Nanobody design against an archaeal general stress protein

The target is a general stress protein from Archaea, or possibly one domain of it. The binder is a 116-residue nanobody (VHH), numbered sequentially along its chain rather than by an antibody scheme.

Target sequence: MKMKELTSIDDLKELYNQPVVVIFKHSTRCPISAAAAREVAALEEDLPKGIILTRVLVIEQRDVSLKIADDLLVKHESPQVIVLKDGKVVYSASHYEIKKEAIKAHL

Starting nanobody: EVQLVESGGGLVQAGGSLRLFCAASGFTLRNSNIAWLRQAPGKRREWVALITATDSTSYADSVKDRFTISRDNAKNTVSLQMNSLKPEDTAIYFCARQEGPGRFLWGQGTQVTVSS

Computed backbone of the complex, before any changes:
């Protein structure tokens, strides 16, 4: 299963309708985001069925990244992971707090 | 009728503390995501803190380690404990319940004024 890139605001409506979604906000210019990306890659390797894992590049797709923060009333940060169930935030973590097991605990 | 009502605002000296409350009527907060936001004069509304339905919490960097969000299901409230207050914390504080992506129920706000 491969992590899907979010490149358009139009994709968010369908995404929010999914039962369980993990959104990973990533910066390609940040060492902290590289560490977070390794945690997310490890999560992807044993992700349960029915869970959608997506990524938005916060510099290249800034409008998508900011729209997510506005839609969910969460802080706009990078790196950041947001877990949604039925369109509602159940967990978020940023920076060094992004850990595979912490994310899994909210799936 | 479904409402959120903030209370606990007021005037306080810098370094002091206040506790804000967000009370729900017409529904329960038991399984709700509740955020606190604030708006200072002439500034954009700023996200402050979030408590999810599963009691996961997060905070803006500017308030981390000073503010604590918590839920009391027996009283049907969410509170924001604000310690070590600074003049920069002066704002109208709002609570909001997430109804869905981009959809929120807002309270009318409570004024917090921090004097030096």
């Amino acid at each position: 299963m491969k992590m899907k890139e979010l490149t358009s605001i139009d994709d968010l409506k369908e995404l929010y309708n999914q039962p369980v979604v993990v959104i990973f906000k990533h910066s390609t210019r940040c060492p902290i985001s590289a560490a977070a990306a390794r945690e997310v890659a490890a999560l992807e390797e044993d992700l349960p069925k029915g869970i959608i894992l997506t990524r938005v590049l916060v510099i290249e797709q800034r409008d998508v990244s900011l729209k997510i923060a506005d839609d969910l009333l969460v802080k706009h940060e990078s790196p950041q992971v947001i877990v949604l169930k039925d369109g509602k935030v159940v967990y978020s973590a940023s920076h060094y707090e992004i850990k595979k097991e912490a994310i899994k605990a909210h799936l | 009728e479904v409402q959120l009502v903030e209370s606990g605002g007021g005037l306080v000296q810098a370094g002091g503390s206040l506790r804000l409350f967000c009370a729900a009527s017409g529904f329960t907060l038991r399984n709700s995501n509740i955020a606190w936001l604030r708006q200072a004069p002439g500034k954009r509304r700023e996200w402050v803190a979030l408590i999810t339905a599963t009691d996961s919490t997060s905070y803006a960097d500017s308030v981390k380690d000073r503010f604590t969000i918590s839920r009391d299901n027996a009283k049907n409230t969410v509170s924001l404990q604000m310690n070590s207050l600074k003049p920069e914390d002066t704002a109208i504080y709002f609570c909001a319940r997430q109804e869905g992506p981009g959809r929120f129920l807002w309270g009318q706000g409570t004024q917090v004024t921090v004097s030096s």

The site on the target includes a helix end and loop running from Asp71 to Lys75, and a strand running from Lys88 to Ser92. All structures and binding outcomes here are computed, not measured. Each design is built on and compared with the template, meaning the best design so far.

Design 1. The mutation modeled here is Phe104Ile in CDR3, and it appears to enhance binding. The phenylalanine lies across target Asp71, Leu72 and Leu73, while the smaller isoleucine keeps only Leu73. Binder Leu37 loses touch with that leucine, but binder Gln98 now meets target Leu72 and hydrogen-bonds to the Gly87 backbone. Removing the ring may let CDR3 settle more favorably. This design becomes the template.

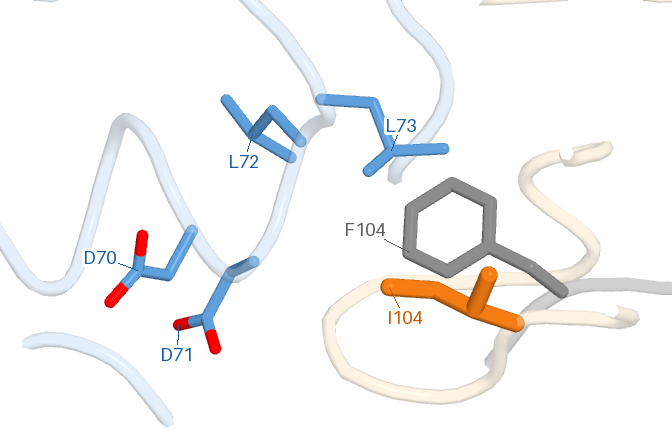
Phe104Ile near target Asp71, Leu72 and Leu73, with the old side chain gray, the new one orange and target residues blue. The close-ups each come from a single predicted structure, whose polar contacts are dashed; the text goes by what most predictions agree on, which may be fewer bonds.

Design 2. The Gln98Arg and Pro101Ser variant, altered in CDR3, is predicted to bind about as well as the template. Arginine keeps the glutamine's contacts and adds a hydrogen bond to the backbone of target Asp71. Serine gives up the proline's contacts with target Tyr16, Leu72 and Gly87, and binder Gly102 loses its backbone bond to Asp71. Gain and loss may cancel, and the template stays.

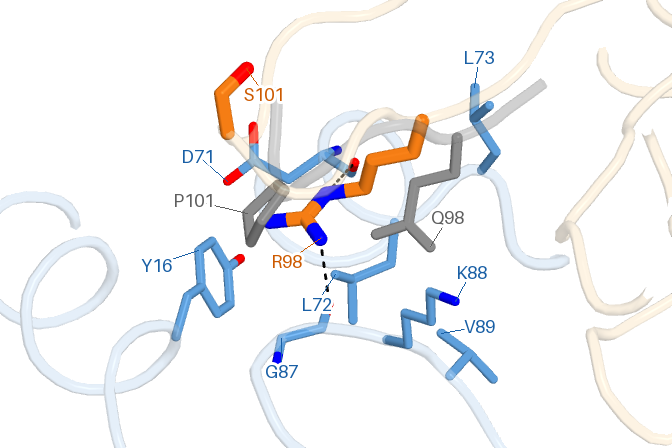
Gln98Arg and Pro101Ser near target Tyr16, Asp71, Leu72 and Gly87.

Design 3. Checked in silico, Leu50Tyr in CDR2 with Ala96Ser, Gly102Pro and Ile104Tyr in CDR3 looks like a large downgrade. No reliable complex emerges, so only the old contacts can guide an explanation. Binder Leu50 and Ile104 rest against target Val74 and Leu73, where tyrosines may be too bulky, and Ala96 grazes Leu73. Proline could also upset the backbone bond from Gly102 to target Asp71.

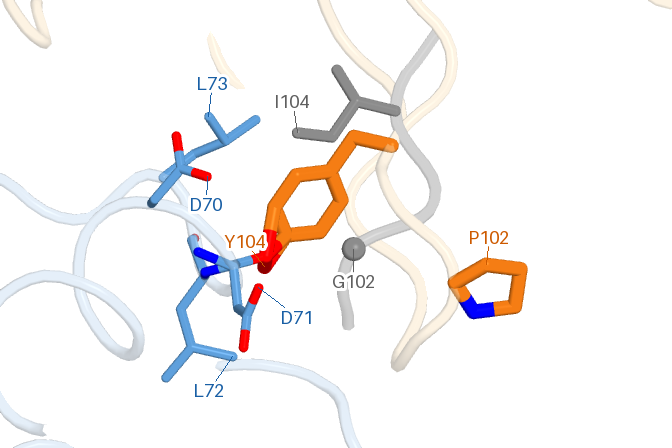
Ile104Tyr and Gly102Pro near target Asp71, Leu72 and Leu73.

Design 4. Swapping in Ala35Asn in CDR1 and Leu50Phe in CDR2 is expected to leave a weaker binder. Asparagine still touches target Leu73, but puts a polar amide against a hydrocarbon side chain. Phenylalanine contacts target Val89 instead of Val74, and binder Trp47 loses Val74 too. Either change could spoil the fit around this hydrophobic loop.

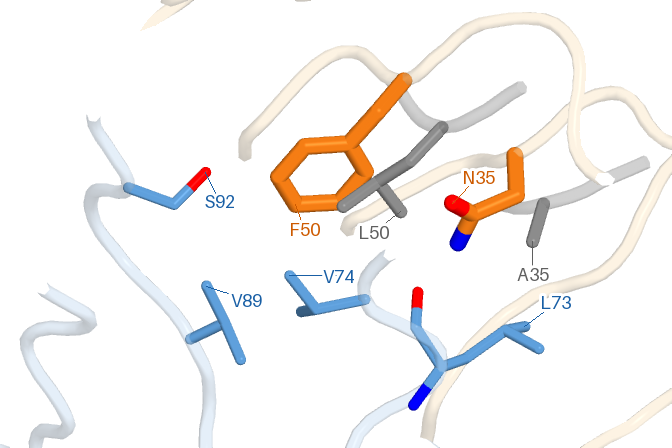
Leu50Phe and Ala35Asn near target Leu73, Val74 and Val89.

Design 5. With Asn33Thr in CDR1 and Leu50Pro in CDR2, the nanobody is predicted to bind far more loosely. The model cannot place it with confidence. In the template, Asn33 hydrogen-bonds to the backbone of target Val89 and Leu50 covers Val74. Proline lacks a backbone NH and may distort the binder strand it sits in, though its effect cannot be separated from the threonine's.

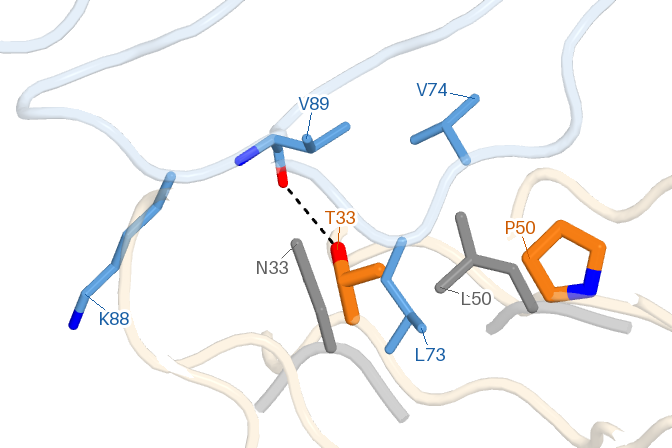
Asn33Thr and Leu50Pro near target Val74 and Val89.

Design 6. The next model carries Gln98Phe and Glu99Tyr in CDR3, which appear to impair binding severely. The binding geometry becomes uncertain. Phenylalanine cannot reproduce the glutamine's hydrogen bond to the backbone of target Gly87, which arginine preserves in design 2. Glu99 only brushes target Lys88, but replacing it removes a complementary charge.

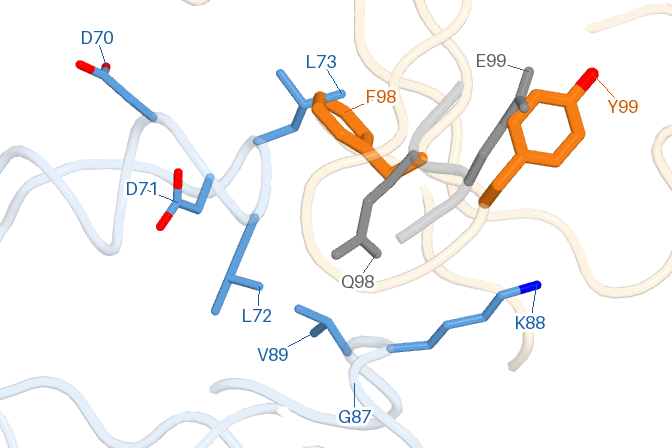
Gln98Phe and Glu99Tyr, superimposed on the template's pose, near target Leu72, Gly87 and Lys88.

Design 7. The CDR2 variant Leu50Ile and Tyr59His is predicted to bind worse. Isoleucine loses target Val74 and only skims Leu73, and histidine does not retain the backbone hydrogen bond from position 59 to target Lys75. Isoleucine is as hydrophobic as leucine but branches closer to the backbone, so shape may matter here as well as chemistry.

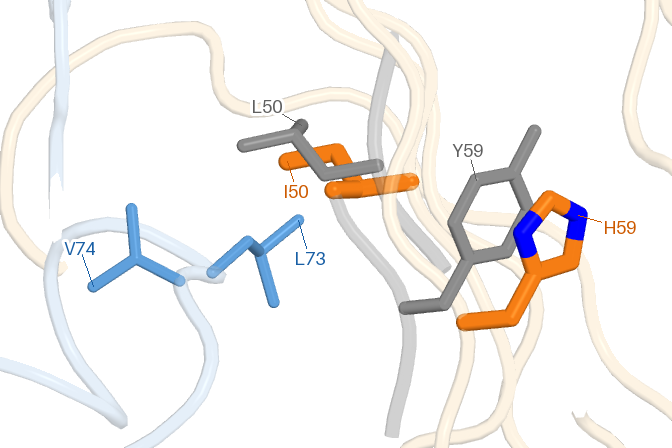
Leu50Ile and Tyr59His near target Leu73 and Val74.

Design 8. In silico, Thr54Asp in CDR2 with Ile104Ala in CDR3 looks like an upgrade. The mutated residues' own contacts do not explain it: aspartate drops the threonine's hydrogen bond to the backbone of target Val90, and alanine hardly reaches Leu73. Elsewhere, binder Trp47 closes onto Leu73, and binder Arg97 is no longer close to target Lys88, which may ease repulsion between the positive charges. Both mutations enter the template.

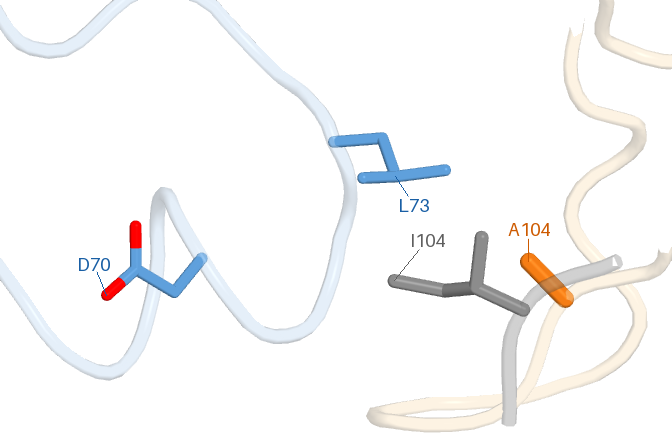
Ile104Ala near target Asp70 and Leu73.

Design 9. Introducing Ala35Pro in CDR1 and Tyr59Ser in CDR2 gives a weaker predicted binder. Proline keeps the alanine's contact with target Leu73, but the side chain of binder Trp47 pulls away from it. Serine, like histidine earlier, loses the backbone bond to target Lys75. Both losses suggest a looser hold on the target loop.

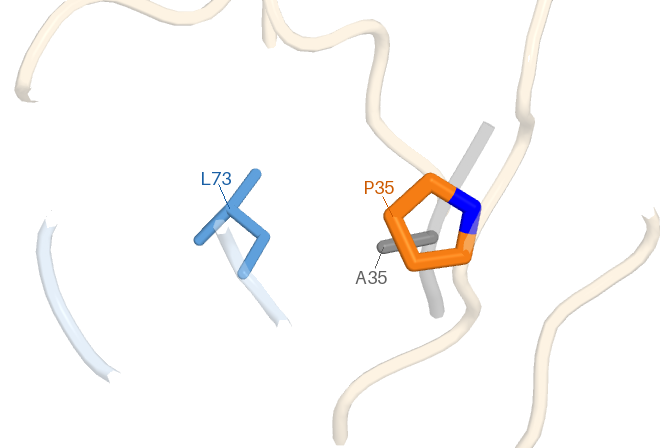
Ala35Pro beside target Leu73.

Design 10. As for Asn33Tyr in CDR1 with Glu99Ile, Pro101Arg and Gly102Tyr in CDR3, predicted binding is far looser. No dependable arrangement is found. The replaced residues face target Val89, Lys88, Tyr16 and Asp71, respectively, and several give way to much larger side chains. Crowding is plausible, but no single mutation can be blamed.

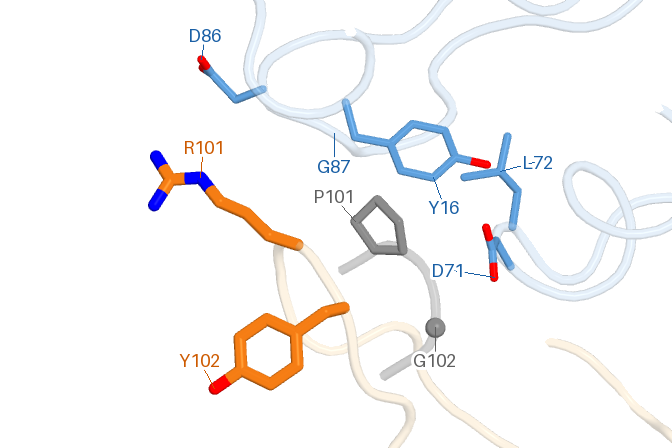
Pro101Arg and Gly102Tyr, overlaid on the template's pose, near target Tyr16, Asp71 and Gly87.

Design 11. Here Tyr59Phe in CDR2 and Pro101Ile in CDR3 are modeled, and they appear to impair binding. Phenylalanine preserves the backbone bond to target Lys75, so that bond does not need the tyrosine hydroxyl. Isoleucine makes only glancing contact where proline nestles against target Tyr16, Leu72 and Gly87, and binder Gly102 loses its bond to Asp71. As in design 2, proline seems to help shape the loop.

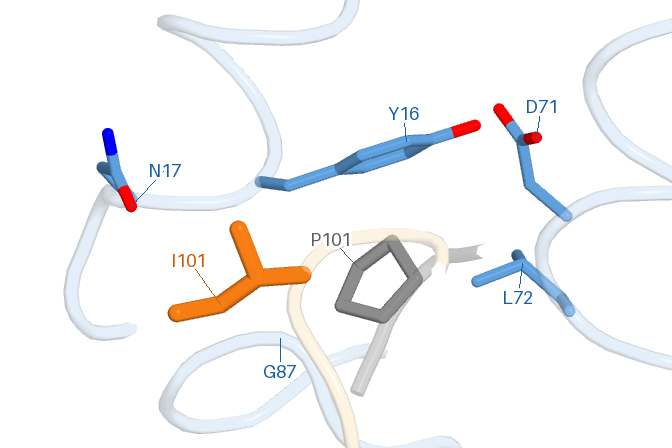
Pro101Ile near target Tyr16, Asn17, Leu72 and Gly87.

Design 12. The variant with Asn33Leu in CDR1 and Gly102Asn in CDR3 is predicted to bind much worse. Asn102 keeps the backbone bond to target Asp71 and adds contact with it. Leu33 trades a hydrogen bond to target Val89 for nonpolar contact, while the side chain of binder Trp47 loses target Leu73 and Val74. The leucine may be propping the surfaces apart.

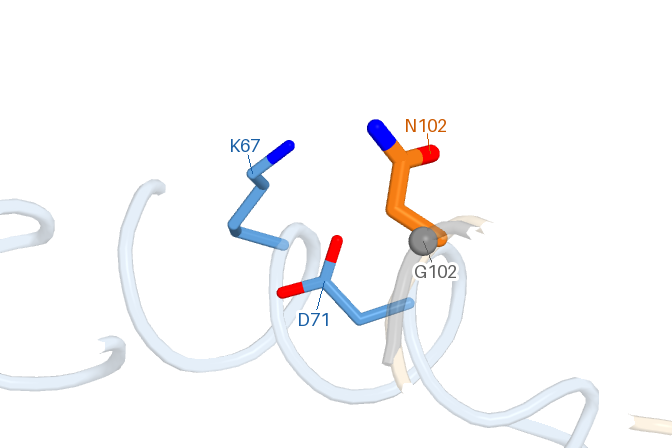
Gly102Asn near target Lys67 and Asp71.

Design 13. Tested alone in silico, Leu50Glu in CDR2 looks like a major downgrade. In this template the leucine lies only lightly against target Leu73 and Val74, and so does the glutamate, so the contacts show little difference. The likely cost is taking a carboxylate out of water and setting it beside hydrophobic residues that offer no compensating charge.

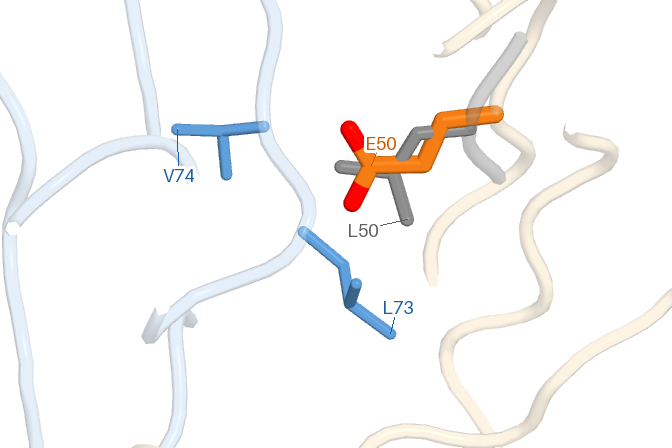
Leu50Glu beside target Leu73 and Val74.

Design 14. Swapping in Asn33Ala in CDR1 and Asp54Ser in CDR2 is expected to make a stronger binder. Alanine gives up the hydrogen bond to target Val89, but CDR2 engages the strand more fully. Ser54 hydrogen-bonds to the Val90 backbone and touches His106, where aspartate makes only faint contact. Binder Thr52 and Ser56 reach target Tyr91, and Ser56 bonds to the Ser92 backbone. Smaller side chains may allow a closer approach. This is the new template.

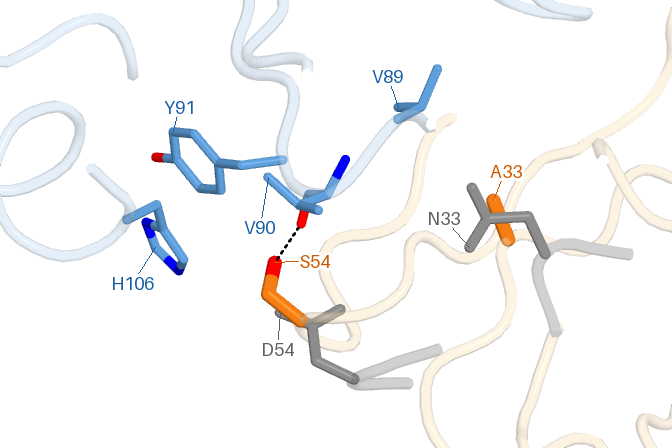
Asp54Ser and Asn33Ala near target Val89, Val90, Tyr91 and His106.

Design 15. With only Ala33Tyr in CDR1, the nanobody is predicted to bind far more loosely. Tyrosine makes fuller contact with target Val89 than alanine does, yet binder Ser54 loses its backbone-to-backbone bond with Val90, and Thr52 and Ser56 lose Tyr91. Bulk at position 33 seems to push CDR2 off the strand, consistent with the poor results of designs 10 and 12.

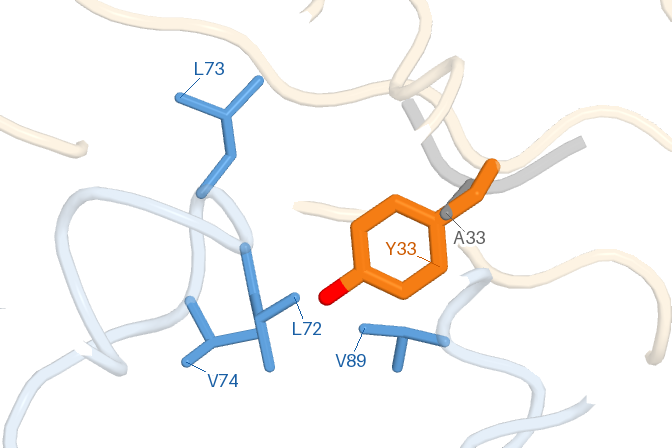
Ala33Tyr near target Leu73, Val74 and Val89.

Design 16. This model combines Ser54Asp and Ser58Asn in CDR2 with Gly100Ala and Gly102Val in CDR3, and binding appears greatly enhanced. Asp54 gives up the serine's bonds to target Val90 but still rests against it, and now hydrogen-bonds to His106. Asn58 bonds to the backbone of target Ser92, where serine has no lasting contact. Ala100 meets target Tyr16 and pairs with the Gly87 backbone, which the glycine only grazes.

Binder Ala53 also pairs with the backbone of target Val89, and Gln98 gains Leu73 and Lys88. These gains seem to outweigh the loss of the bond from position 102 to target Asp71, of Leu50's contact with Val74, and of the Tyr91 contacts. No mutation can take sole credit, and all four enter the template.

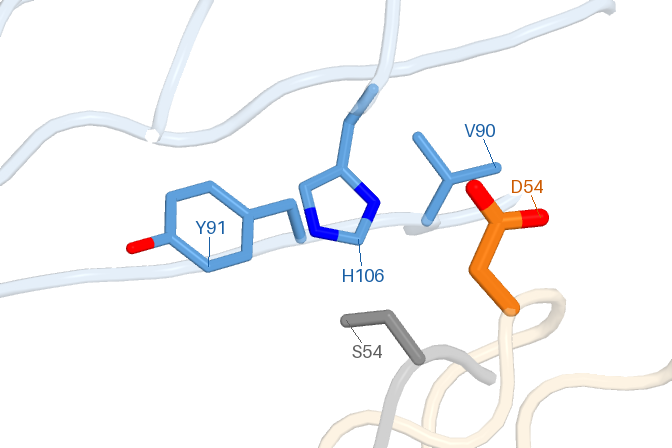
Ser54Asp near target Val90, Tyr91 and His106.

Design 17. The CDR2 variant Ala53Met and Asn58Asp is predicted to bind much worse. It yields no trustworthy complex. Ala53 sits against target Val90 with its backbone bonded to Val89, probably leaving little room for methionine. Aspartate, unlike asparagine, cannot donate a side-chain hydrogen bond to the backbone of target Ser92.

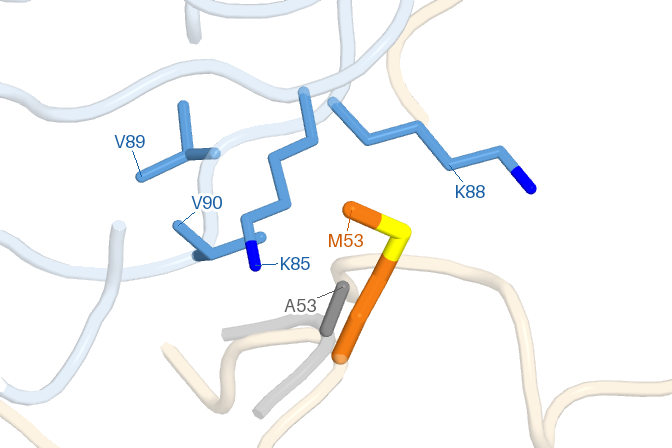
Ala53Met, superimposed on the template's pose, near target Lys88, Val89 and Val90.

Design 16 is the best overall, with a confidently modeled interface and far better predicted binding than the starting nanobody. It carries Asn33Ala, Thr54Asp, Ser58Asn, Gly100Ala, Gly102Val and Phe104Ala.

Final nanobody: EVQLVESGGGLVQAGGSLRLFCAASGFTLRNSAIAWLRQAPGKRREWVALITADDSTNYADSVKDRFTISRDNAKNTVSLQMNSLKPEDTAIYFCARQEAPVRALWGQGTQVTVSS

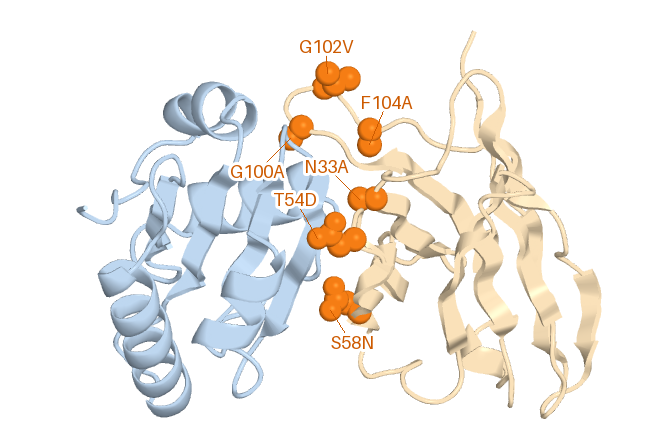
The final complex, with the target pale blue, the binder pale orange and side chains that differ from the start as orange spheres.

The predictions favor a binder that covers the target's hydrophobic loop and hydrogen-bonds along its strand. Around target Leu73 and Val74, they favor nonpolar residues at binder Ala35, Trp47 and Trp106, with Leu50 retained and something smaller than phenylalanine at 104. Binder Asp61 supplies a salt bridge to target Lys75.

Along the target backbone from Gly87 to Ser92, they favor hydrogen-bonding side chains at binder Thr52, Asn58 and Gln98, and small residues at Ala53 and Ala100 whose own backbones can pair with it. Binder Asp54 reaches target His106, Glu99 lies against Lys88, and Pro101 fits the helix at Lys13, Tyr16 and Asn17.

The clearest things to avoid are bulk at binder position 33 and a negative charge at 50, each predicted to be very costly on its own. Proline at 35 or 50, a larger residue at 53 and aromatics at 98 or 99 also look unfavorable, though they appear only alongside other mutations.